Editing an antibody Fv against a EutP/PduV family protein

The target was a EutP/PduV family microcompartment system protein from Eubacteriales: MEKQKRIVLIGKTKAGKTTLCQYINKEDLVYHKTQTVQVINDSLIDTPGEYLERVKMRGALNVISVDADLILFVQDATEKETMFPPAYAGSFAKPTIGVVTKCDLATKEQTERAAGFLKMAGAKKVFITSSVNGTGCEELLEYLGFSK

The starting antibody Fv was: VH: DVQLQESGPSLVKPSQTLSLTCSVTGDSITTGIVSWIRKFPGNRLEYMGYVWGLGFRFYNPSLKSRISITRDTSKNQYYLDLNSVTTEDTATYYCANLFFNYWGQGTLVTVSA VL: DIVLTQSPATLSVTPGNSVSLSCRASQSVNDFLHWYQQKSHESPRLLIKFADERASGIPSRFSGSGSGTDFTLSINSVETEDFGMYFCQQFFTGPATFGGGTKLEIK

Backbone model:
């Protein structure tokens, strides 16, 4: 069955990856610090933020990506800096899109900057979202194939 | 608005280390990654590398044994060290932000005995 | 390393005329290609980002096109302030690299 995609989420600690996964699956928003790879609903692979943040752990992201059909780079709109180096998506042999989170807490300029970070990292399709108020989430779900 | 400014010596002797500083001021929105680029006599541009986040670095392989790029986040400064210079390292040195829409004014460094 | 070959090396033009500058990559860089203008004794000025997006504050007479290996910078109705050097830059893979430049000069 080629309809069920495996999607790996990569992003800094507290970027909203786990909350986004819970929103997509309509699960209770029970936060647990993610210290290992989590497979959610057989489709979503949530990764620890430390894997991106620590030089020694970045190789694990490449190994995890072998299991993915799609990679999501997740960036908090309120963050001043990015953890994604330029063209980072090229190190994965998989399609990559970007998701800006927490846009409800950010100015338009901050949101555009976050989208710019993801574009520089190689994510040509970028969704602007907020899990708190639902902004952009329906568009993202449709793109991912979850809304039917 | 973001401003970048290079500083350091304009003259360095062969075999010494060239050390430059990029100071970033202005709008706080675009911190995090600063690239170093140099322009040789004859208008050839070479990308040297960047430092990013907490210990991530990229160096052009052509320079890899000689180059070090570091960052002081408390001062919002970025440092370029180029070891064992020769006259072929004579160039104008620039720093630029992640998006390449802000560049420093450049500083000419001459390597001469 | 990805080699960017710019042509022509020099382009002489009368103000008011239009020109196109070429940048060819040795392998695909998708749309990860920027165009810069650099005048004597100045820093590079970003003109076009991601092959076809004008940077902030850049006049509409500048436009970019292409993807993959073949890229074009177009300047409609060249003005006297447009003379100088033009560089393309890829940042898709390996070290970022620059083309050798095209000098745009007054006829």
């Amino acid at each position: 069955m080629e309809k069920q995609k495996r999607i790996v989420l990569i992003g800094k600690t507290k970027a909203g990856k786990t909350t986004l996964c819970q929103y997509i699956n309509k699960e209770d928003l029970v936060y647990h610090k993610t210290q290992t790879v989590q497979v959610i609903n057989d489709s979503l692979i949530d990764t620890p933020g430390e894997y991106l943040e620590r030089v020694k752990m970045r190789g694990a992201l490449n190994v995890i990506s072998v299991d993915a059909d799609l990679i999501l780079f997740v960036q908090d709109a309120t963050e001043k800096e990015t953890m994604f180096p330029p063209a980072y998506a090229g190190s994965f042999a998989k399609p990559t899109i970007g998701v800006v989170t927490k846009c409800d807490l950010a100015t338009k300029e901050q949101t555009e900057r976050a989208a710019g970070f993801l574009k520089m990292a190689g994510a040509k399709k970028v969704f602007i979202t907020s899990s708190v108020n639902g902004t952009g989430c329906e568009e993202l779900l449709e793109y991912l194939g979850f809304s039917k | 608005d973001v401003q970048l400014q290079e500083s350091g010596p304009s003259l360095v002797k062969p075999s010494q280390t060239l050390s430059l500083t990029c100071s970033v001021t202005g709008d706080s929105i675009t911190t995090g990654i600063v690239s170093w680029i140099r322009k040789f006599p004859g208008n050839r541009l070479e990308y040297m590398g960047y430092v990013w986040g907490l210990g991530f670095r990229f160096y052009n392989p052509s320079l890899k044994s000689r180059i070090s790029i570091t960052r002081d986040t408390s001062k919002n400064q970025y440092y370029l060290d180029l070891n064992s210079v020769t006259t072929e390292d004579t160039a104008t040195y620039y720093c630029a932000n992640l998006f390449f829409n802000y560049w420093g004014q450049g500083t000419l460094v001459t390597v001469s005995a | 390393d990805i080699v960017l070959t710019q042509s022509p090396a020099t382009l002489s033009v009368t103000p008011g005329n239009s020109v196109s500058l070429s940048c060819r990559a040795s392998q695909s860089v998708n749309d990860f290609l920027h165009w810069y203008q650099q005048k004597s004794h100045e820093s590079p000025r970003l003109l076009i980002k991601f092959a076809d997006e004008r940077a902030s504050g850049i006049p509409s007479r500048f436009s970019g096109s292409g993807s993959g290996t073949d890229f074009t910078l177009s300047i409609n109705s060249v003005e006297t302030e447009d003379f100088g050097m033009y560089f393309c830059q890829q940042f898709f893979t390996g070290p970022a690299t620059f083309g050798g430049g095209t000098k745009l000069e007054i006829k």

The site comprised a target loop from K80 to A87, the helical residues E53, V55 and R58 on one side, and a helix and loop from R113 to K124 on the other. Binder residues are marked VH or VL and numbered sequentially along each chain; unmarked residues are the target's. All structures and binding effects here were computed, and however reasonable they look, none was measured.

Round 1. The edit VH L54M replaced a CDR-H2 leucine that only grazed V55. Predicted binding was essentially unchanged, and the starting design remained the current lead. The methionine lay against M83, apparently an even trade between similar nonpolar side chains.

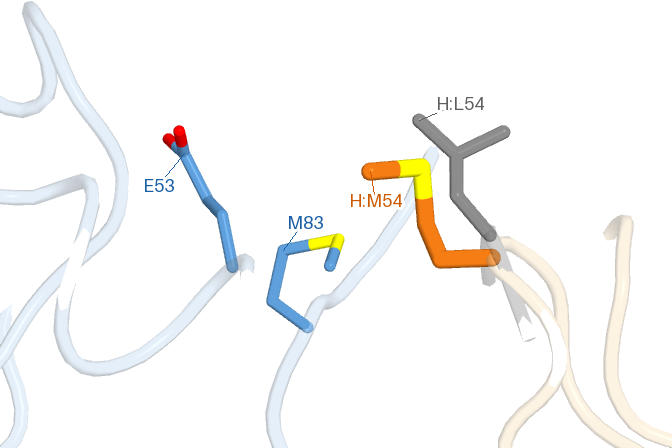
VH L54M near target E53 and M83, with the old side chain gray, the new one orange and the target's residues blue. Each close-up shows one of several predicted models, with close polar atoms joined by dashes; only those that persist from model to model count as bonds in the text.

Round 2. VH G32E, VH L98E and VL D31N were made together. The glycine had brushed E81, the CDR-H3 leucine had packed against P86, F117 and M120, and the aspartate had formed a salt bridge with K124. The set was predicted to weaken binding greatly, and the variant could not be placed reliably. Burying a carboxylate at VH 98 was a plausible cause, but the other edits may have contributed.

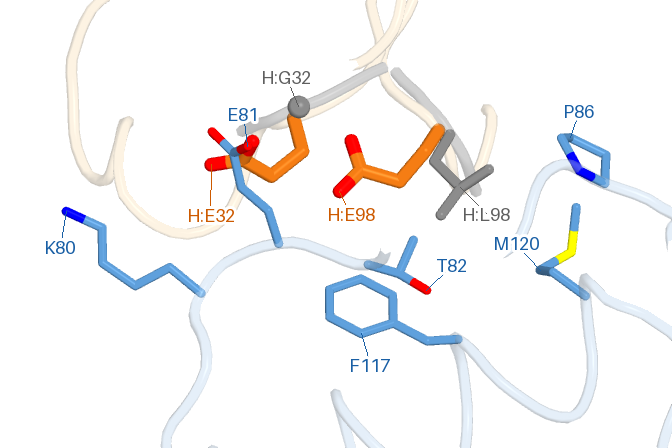
VH L98E and VH G32E, overlaid on the earlier pose, with target K80, E81, T82, P86, F117 and M120.

Round 3. This round combined VH I29S, VH F99D and VL E53Q. The isoleucine had no consistent contact, the CDR-H3 phenylalanine rested on G116, F117 and M120, and the glutamate paired with K119. The calculation strongly disfavored the combination and gave no dependable pose. Losing either the aromatic packing or the salt bridge could have mattered.

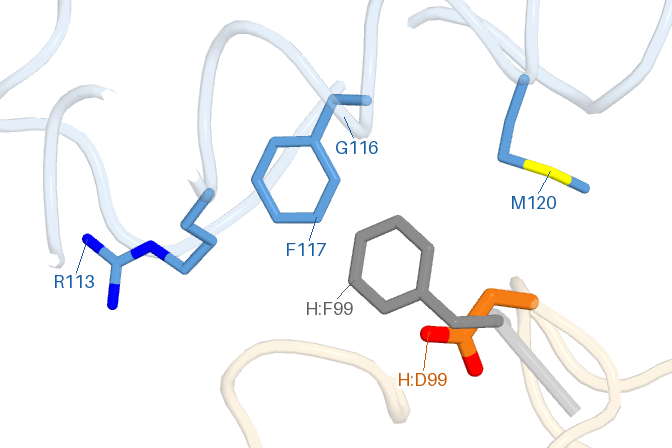
VH F99D with target R113, G116, F117 and M120.

Round 4. VH W52F shrank a CDR-H2 tryptophan that contacted R58 and T82 through P85 and hydrogen-bonded to the T82 backbone. The edit was predicted to improve binding, and the variant became the current lead. The phenylalanine packed against M83 and P85 without the hydrogen bond. The smaller ring may have fitted the loop more comfortably, though the contacts alone did not explain the gain.

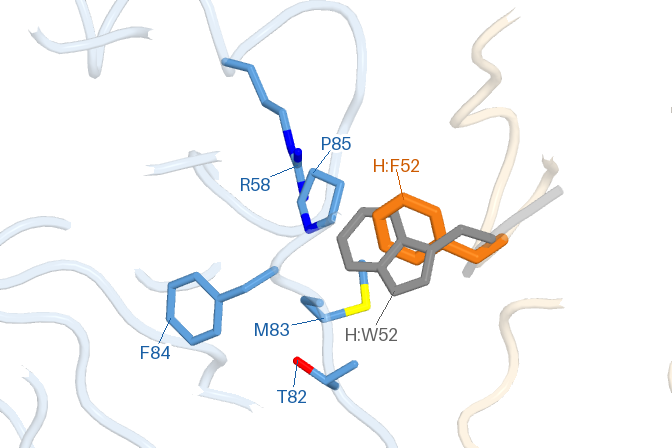
VH W52F with target R58, T82, M83, F84 and P85.

Round 5. VH F99N changed only the ring lying on G116, F117 and M120. It ranked far lower than the current lead, with no trustworthy pose. A glycine leaves a flat patch on a helix that suits an aromatic ring, and a small polar amide probably could not cover it.

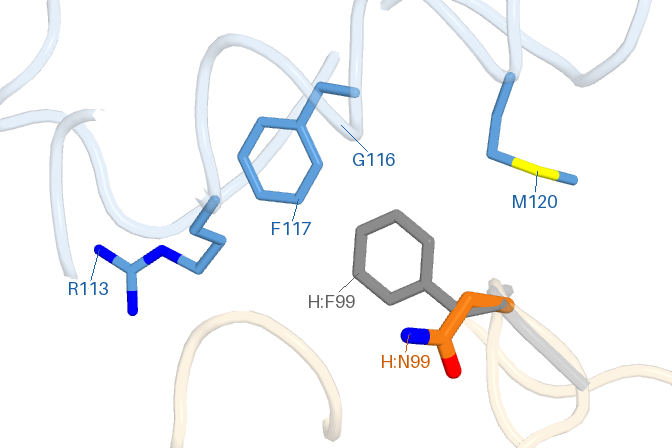
VH F99N, overlaid on the earlier pose, with target R113, G116, F117 and M120.

Round 6. VH F56E put an acid in place of a CDR-H2 ring that touched E53, R54, V55, R58 and M83. The computed effect was about neutral, so the current lead stood. The glutamate kept V55 and formed a salt bridge with R58, while VH Y50 lost contact with P85. The charge pair may have offset the lost packing.

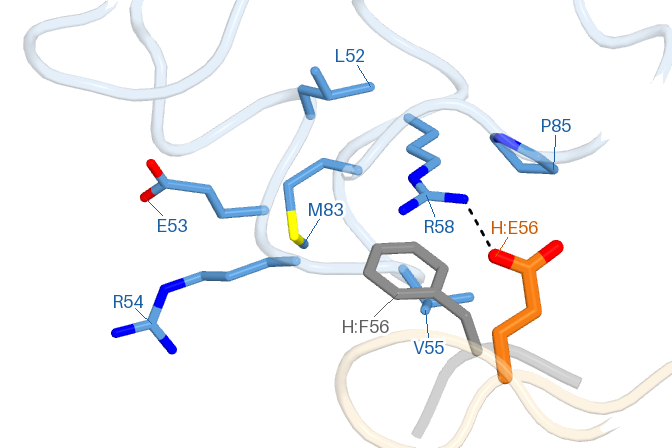
VH F56E with target L52, E53, R54, V55, R58, M83 and P85.

Round 7. VH F56Y added a hydroxyl to that same ring beside V55, R58 and M83. The variant ranked level with the current lead and was not kept. Tyrosine hydrogen-bonded to R58 and packed against it and P85. All three side chains tried here reached R58, suggesting a tolerant position with several ways to engage the arginine.

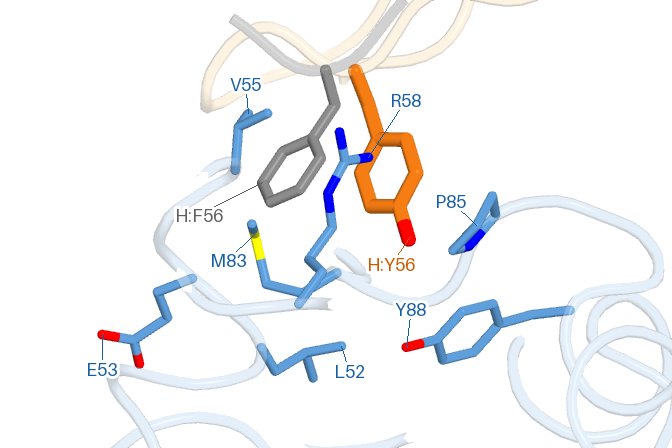
VH F56Y with target L52, E53, V55, R58, M83, P85 and Y88.

Round 8. VH I29D came with VL F32L and VL F91V. In the current lead the isoleucine skimmed K80, and the two rings lay on G122 and M120, respectively. The set was computed to be favorable and was carried forward. The aspartate still only skimmed K80, the leucine reached K119, and the valine retained M120. Elsewhere, VH I33 gained P86 and VH F99 gained R113, while VH Y50 lost P85 and VH F56 lost V55. Smaller VL side chains may have let the Fv settle differently, but no single edit could be credited.

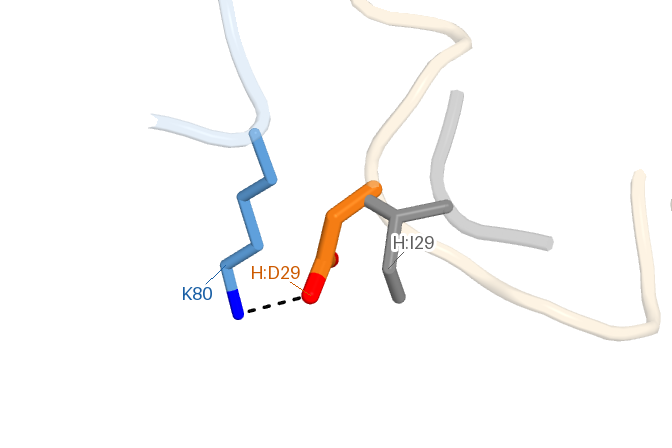
VH I29D with target K80.

Round 9. VH F99A cut back to a methyl group the ring that now spanned R113, G116, F117 and M120. This was predicted to impair binding severely, and no reliable pose emerged. Since alanine and asparagine both fared so poorly, the missing ring seemed a better explanation than added polarity.

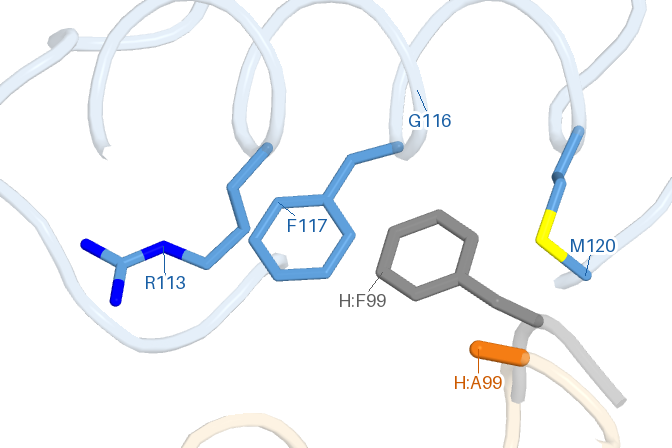
VH F99A with target R113, G116, F117 and M120.

Round 10. VL F50Y added a hydroxyl to the CDR-L2 ring packed against K119 and M120. The calculation disfavored it. Tyrosine kept both contacts, and VH Y50 regained P85, so the contacts offered no clear explanation. The hydroxyl may have been partly buried without a partner.

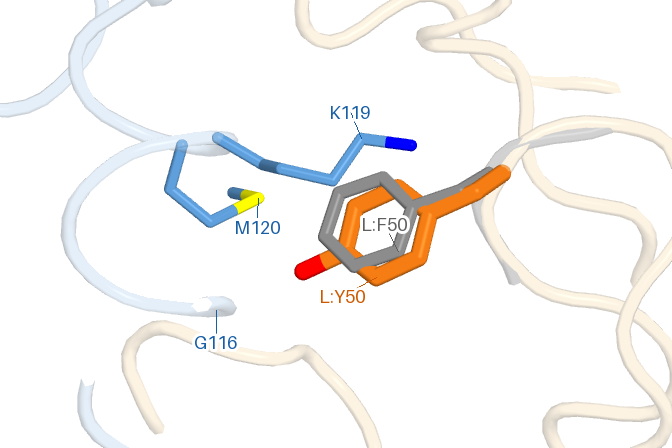
VL F50Y with target G116, K119 and M120.

Round 11. The edits were VH D29E, VL N30T and VL H34Y, at positions in marginal contact with K80, K124 and M120, respectively. Together they ranked far lower. The glutamate formed a salt bridge with R113, the threonine had no stable contact, and the tyrosine remained at the fringe of M120. VH L98 lost its packing on M120, which may have outweighed the new charge pair, but the responsible edit was not isolated.

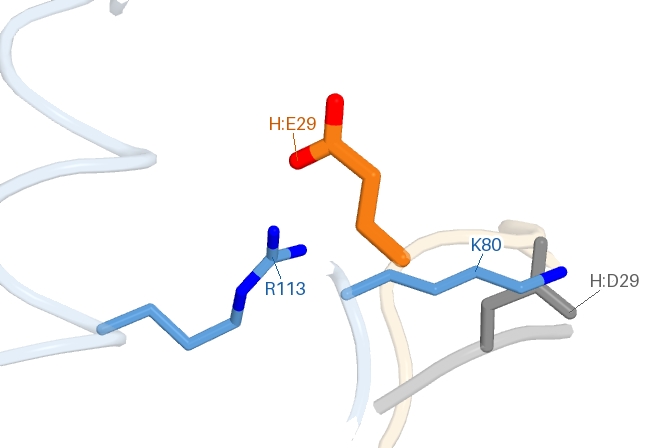
VH D29E with target K80 and R113.

Round 12. VL D31P replaced a CDR-L1 aspartate that had paired with K124 at the start but no longer made a lasting contact. It was predicted to strengthen binding and gave the new current lead. Proline packed against K124, VL S28 gained a backbone hydrogen bond to that lysine, VL L32 picked up G122, and VH Y50 returned to P85. Proline restricts the backbone, so it may have held the loop in a shape suited to K124.

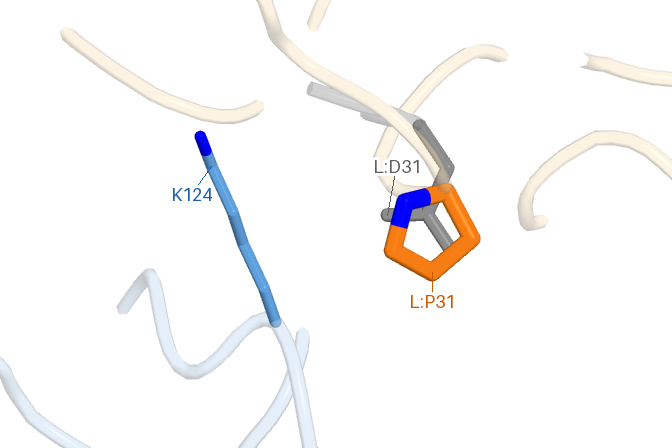
VL D31P with target K124.

Round 13. VL L32N swapped the leucine lying across K119, G122 and K124 for an amide of similar size. The edit was computed to be unfavorable. Asparagine hydrogen-bonded to the K119 backbone, but VL S28 and VL P31 both let go of K124, and VH Y50 left P85. Lysines have long nonpolar stems, and packing against them was apparently worth more than the new bond.

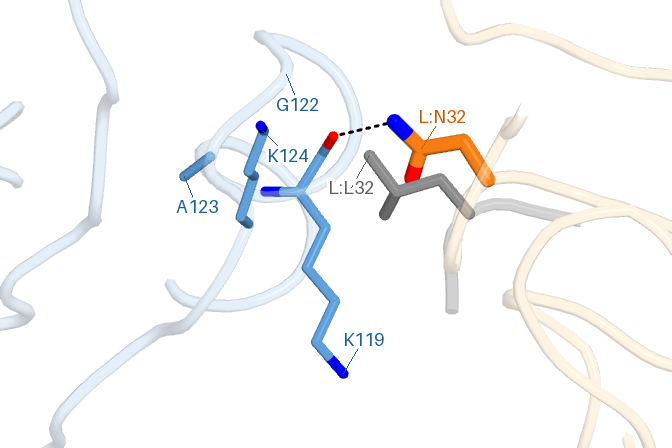
VL L32N with target K119, G122, A123 and K124.

Round 14. VH L98P altered the leucine that bridged P86, F117 and M120. A large weakening of binding was predicted, and the pose became uncertain. Proline is shorter and may also have distorted CDR-H3. Neither it nor the earlier glutamate offered leucine's nonpolar reach, which could account for both results.

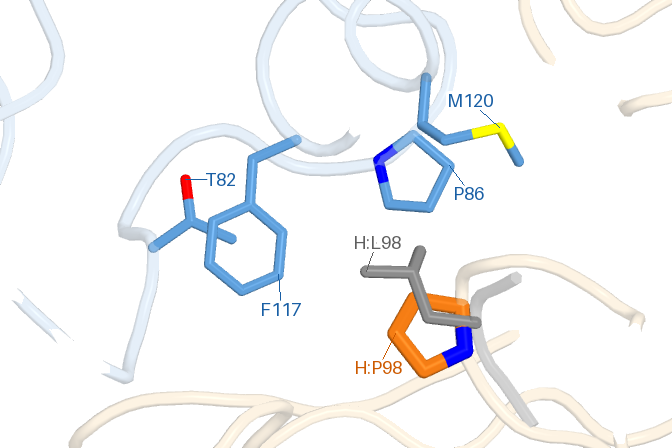
VH L98P with target T82, P86, F117 and M120.

Round 15. VL H34Y, this time alone, enlarged the histidine at the edge of M120. It was heavily disfavored by the calculation. Tyrosine touched M120 no more closely, but its surroundings shifted: VL F92 gained P86 and M120, while VH Y50 lost P85, VH F99 lost R113, and VL S28 lost its bond to K124. This position usually lies near the junction of VH and VL, where extra bulk may have disturbed the loops. The same edit could explain much of round 11.

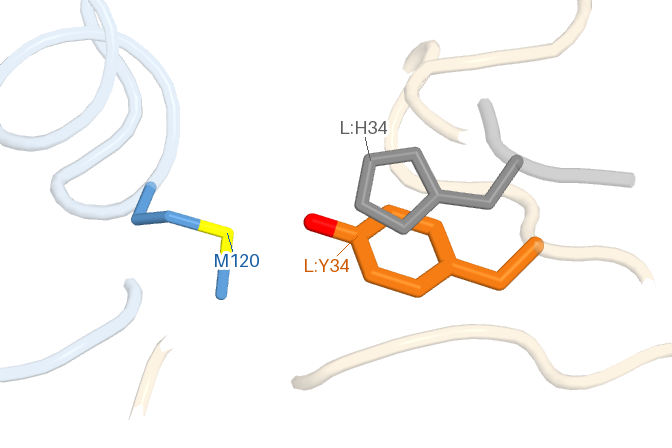
VL H34Y with target M120.

Round 16. VH L54F was combined with VL S28W and VL F92E. The leucine packed against E53 and M83 and had a backbone hydrogen bond with R58, the serine had one with K124, and the phenylalanine lay against K124. The variant ranked lower and was set aside. VH F54 kept M83 and the R58 bond but lost E53. VL E92 formed a salt bridge with K124, yet VL W28 only brushed that lysine and VL L32 lost it. The charge pair perhaps failed to repay those losses, though the edits could not be separated.

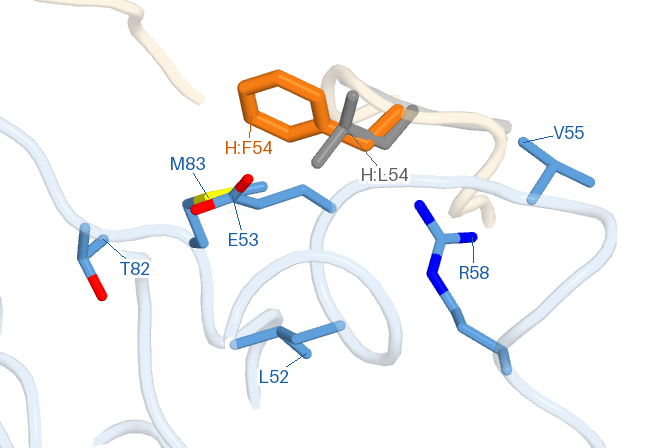
VH L54F with target L52, E53, V55, R58, T82 and M83.

The best design was the one from round 12, carrying VH I29D, VH W52F, VL D31P, VL F32L and VL F91V. It ranked far higher than the start, with a confidently predicted interface. Its sequence was: VH: DVQLQESGPSLVKPSQTLSLTCSVTGDSDTTGIVSWIRKFPGNRLEYMGYVFGLGFRFYNPSLKSRISITRDTSKNQYYLDLNSVTTEDTATYYCANLFFNYWGQGTLVTVSA VL: DIVLTQSPATLSVTPGNSVSLSCRASQSVNPLLHWYQQKSHESPRLLIKFADERASGIPSRFSGSGSGTDFTLSINSVETEDFGMYFCQQVFTGPATFGGGTKLEIK

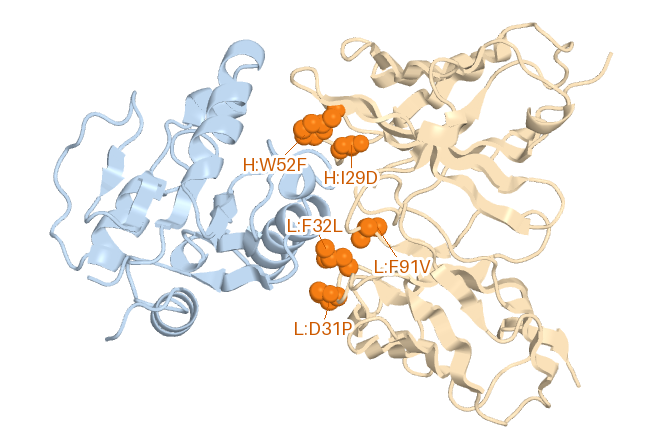
The final complex, with the target pale blue, the binder pale orange and the side chains changed from the start as orange spheres.

The predictions favored a largely nonpolar interface centered on P86, F117 and M120. They called for leucine at VH 98 and an aromatic ring at VH 99, with VH F100, VL F50 and VL V91 also surrounding M120. Along T82 to P86, phenylalanine was preferred to tryptophan at VH 52, beside VH Y50 and VH I33. Around K119 to K124, the calculation favored proline at VL 31 and nonpolar packing from leucine at VL 32, while VL E53 kept its salt bridge with K119.

There was latitude at VH 54, for leucine or methionine, and at VH 56, for an aromatic or acidic partner to R58. The predictions argued against small or polar residues at VH 99, proline at VH 98, asparagine at VL 32, and tyrosine at VL 34 or VL 50. No variant that added a salt bridge ranked higher, so the modelled advantage lay in preserving the packing and refining its fit.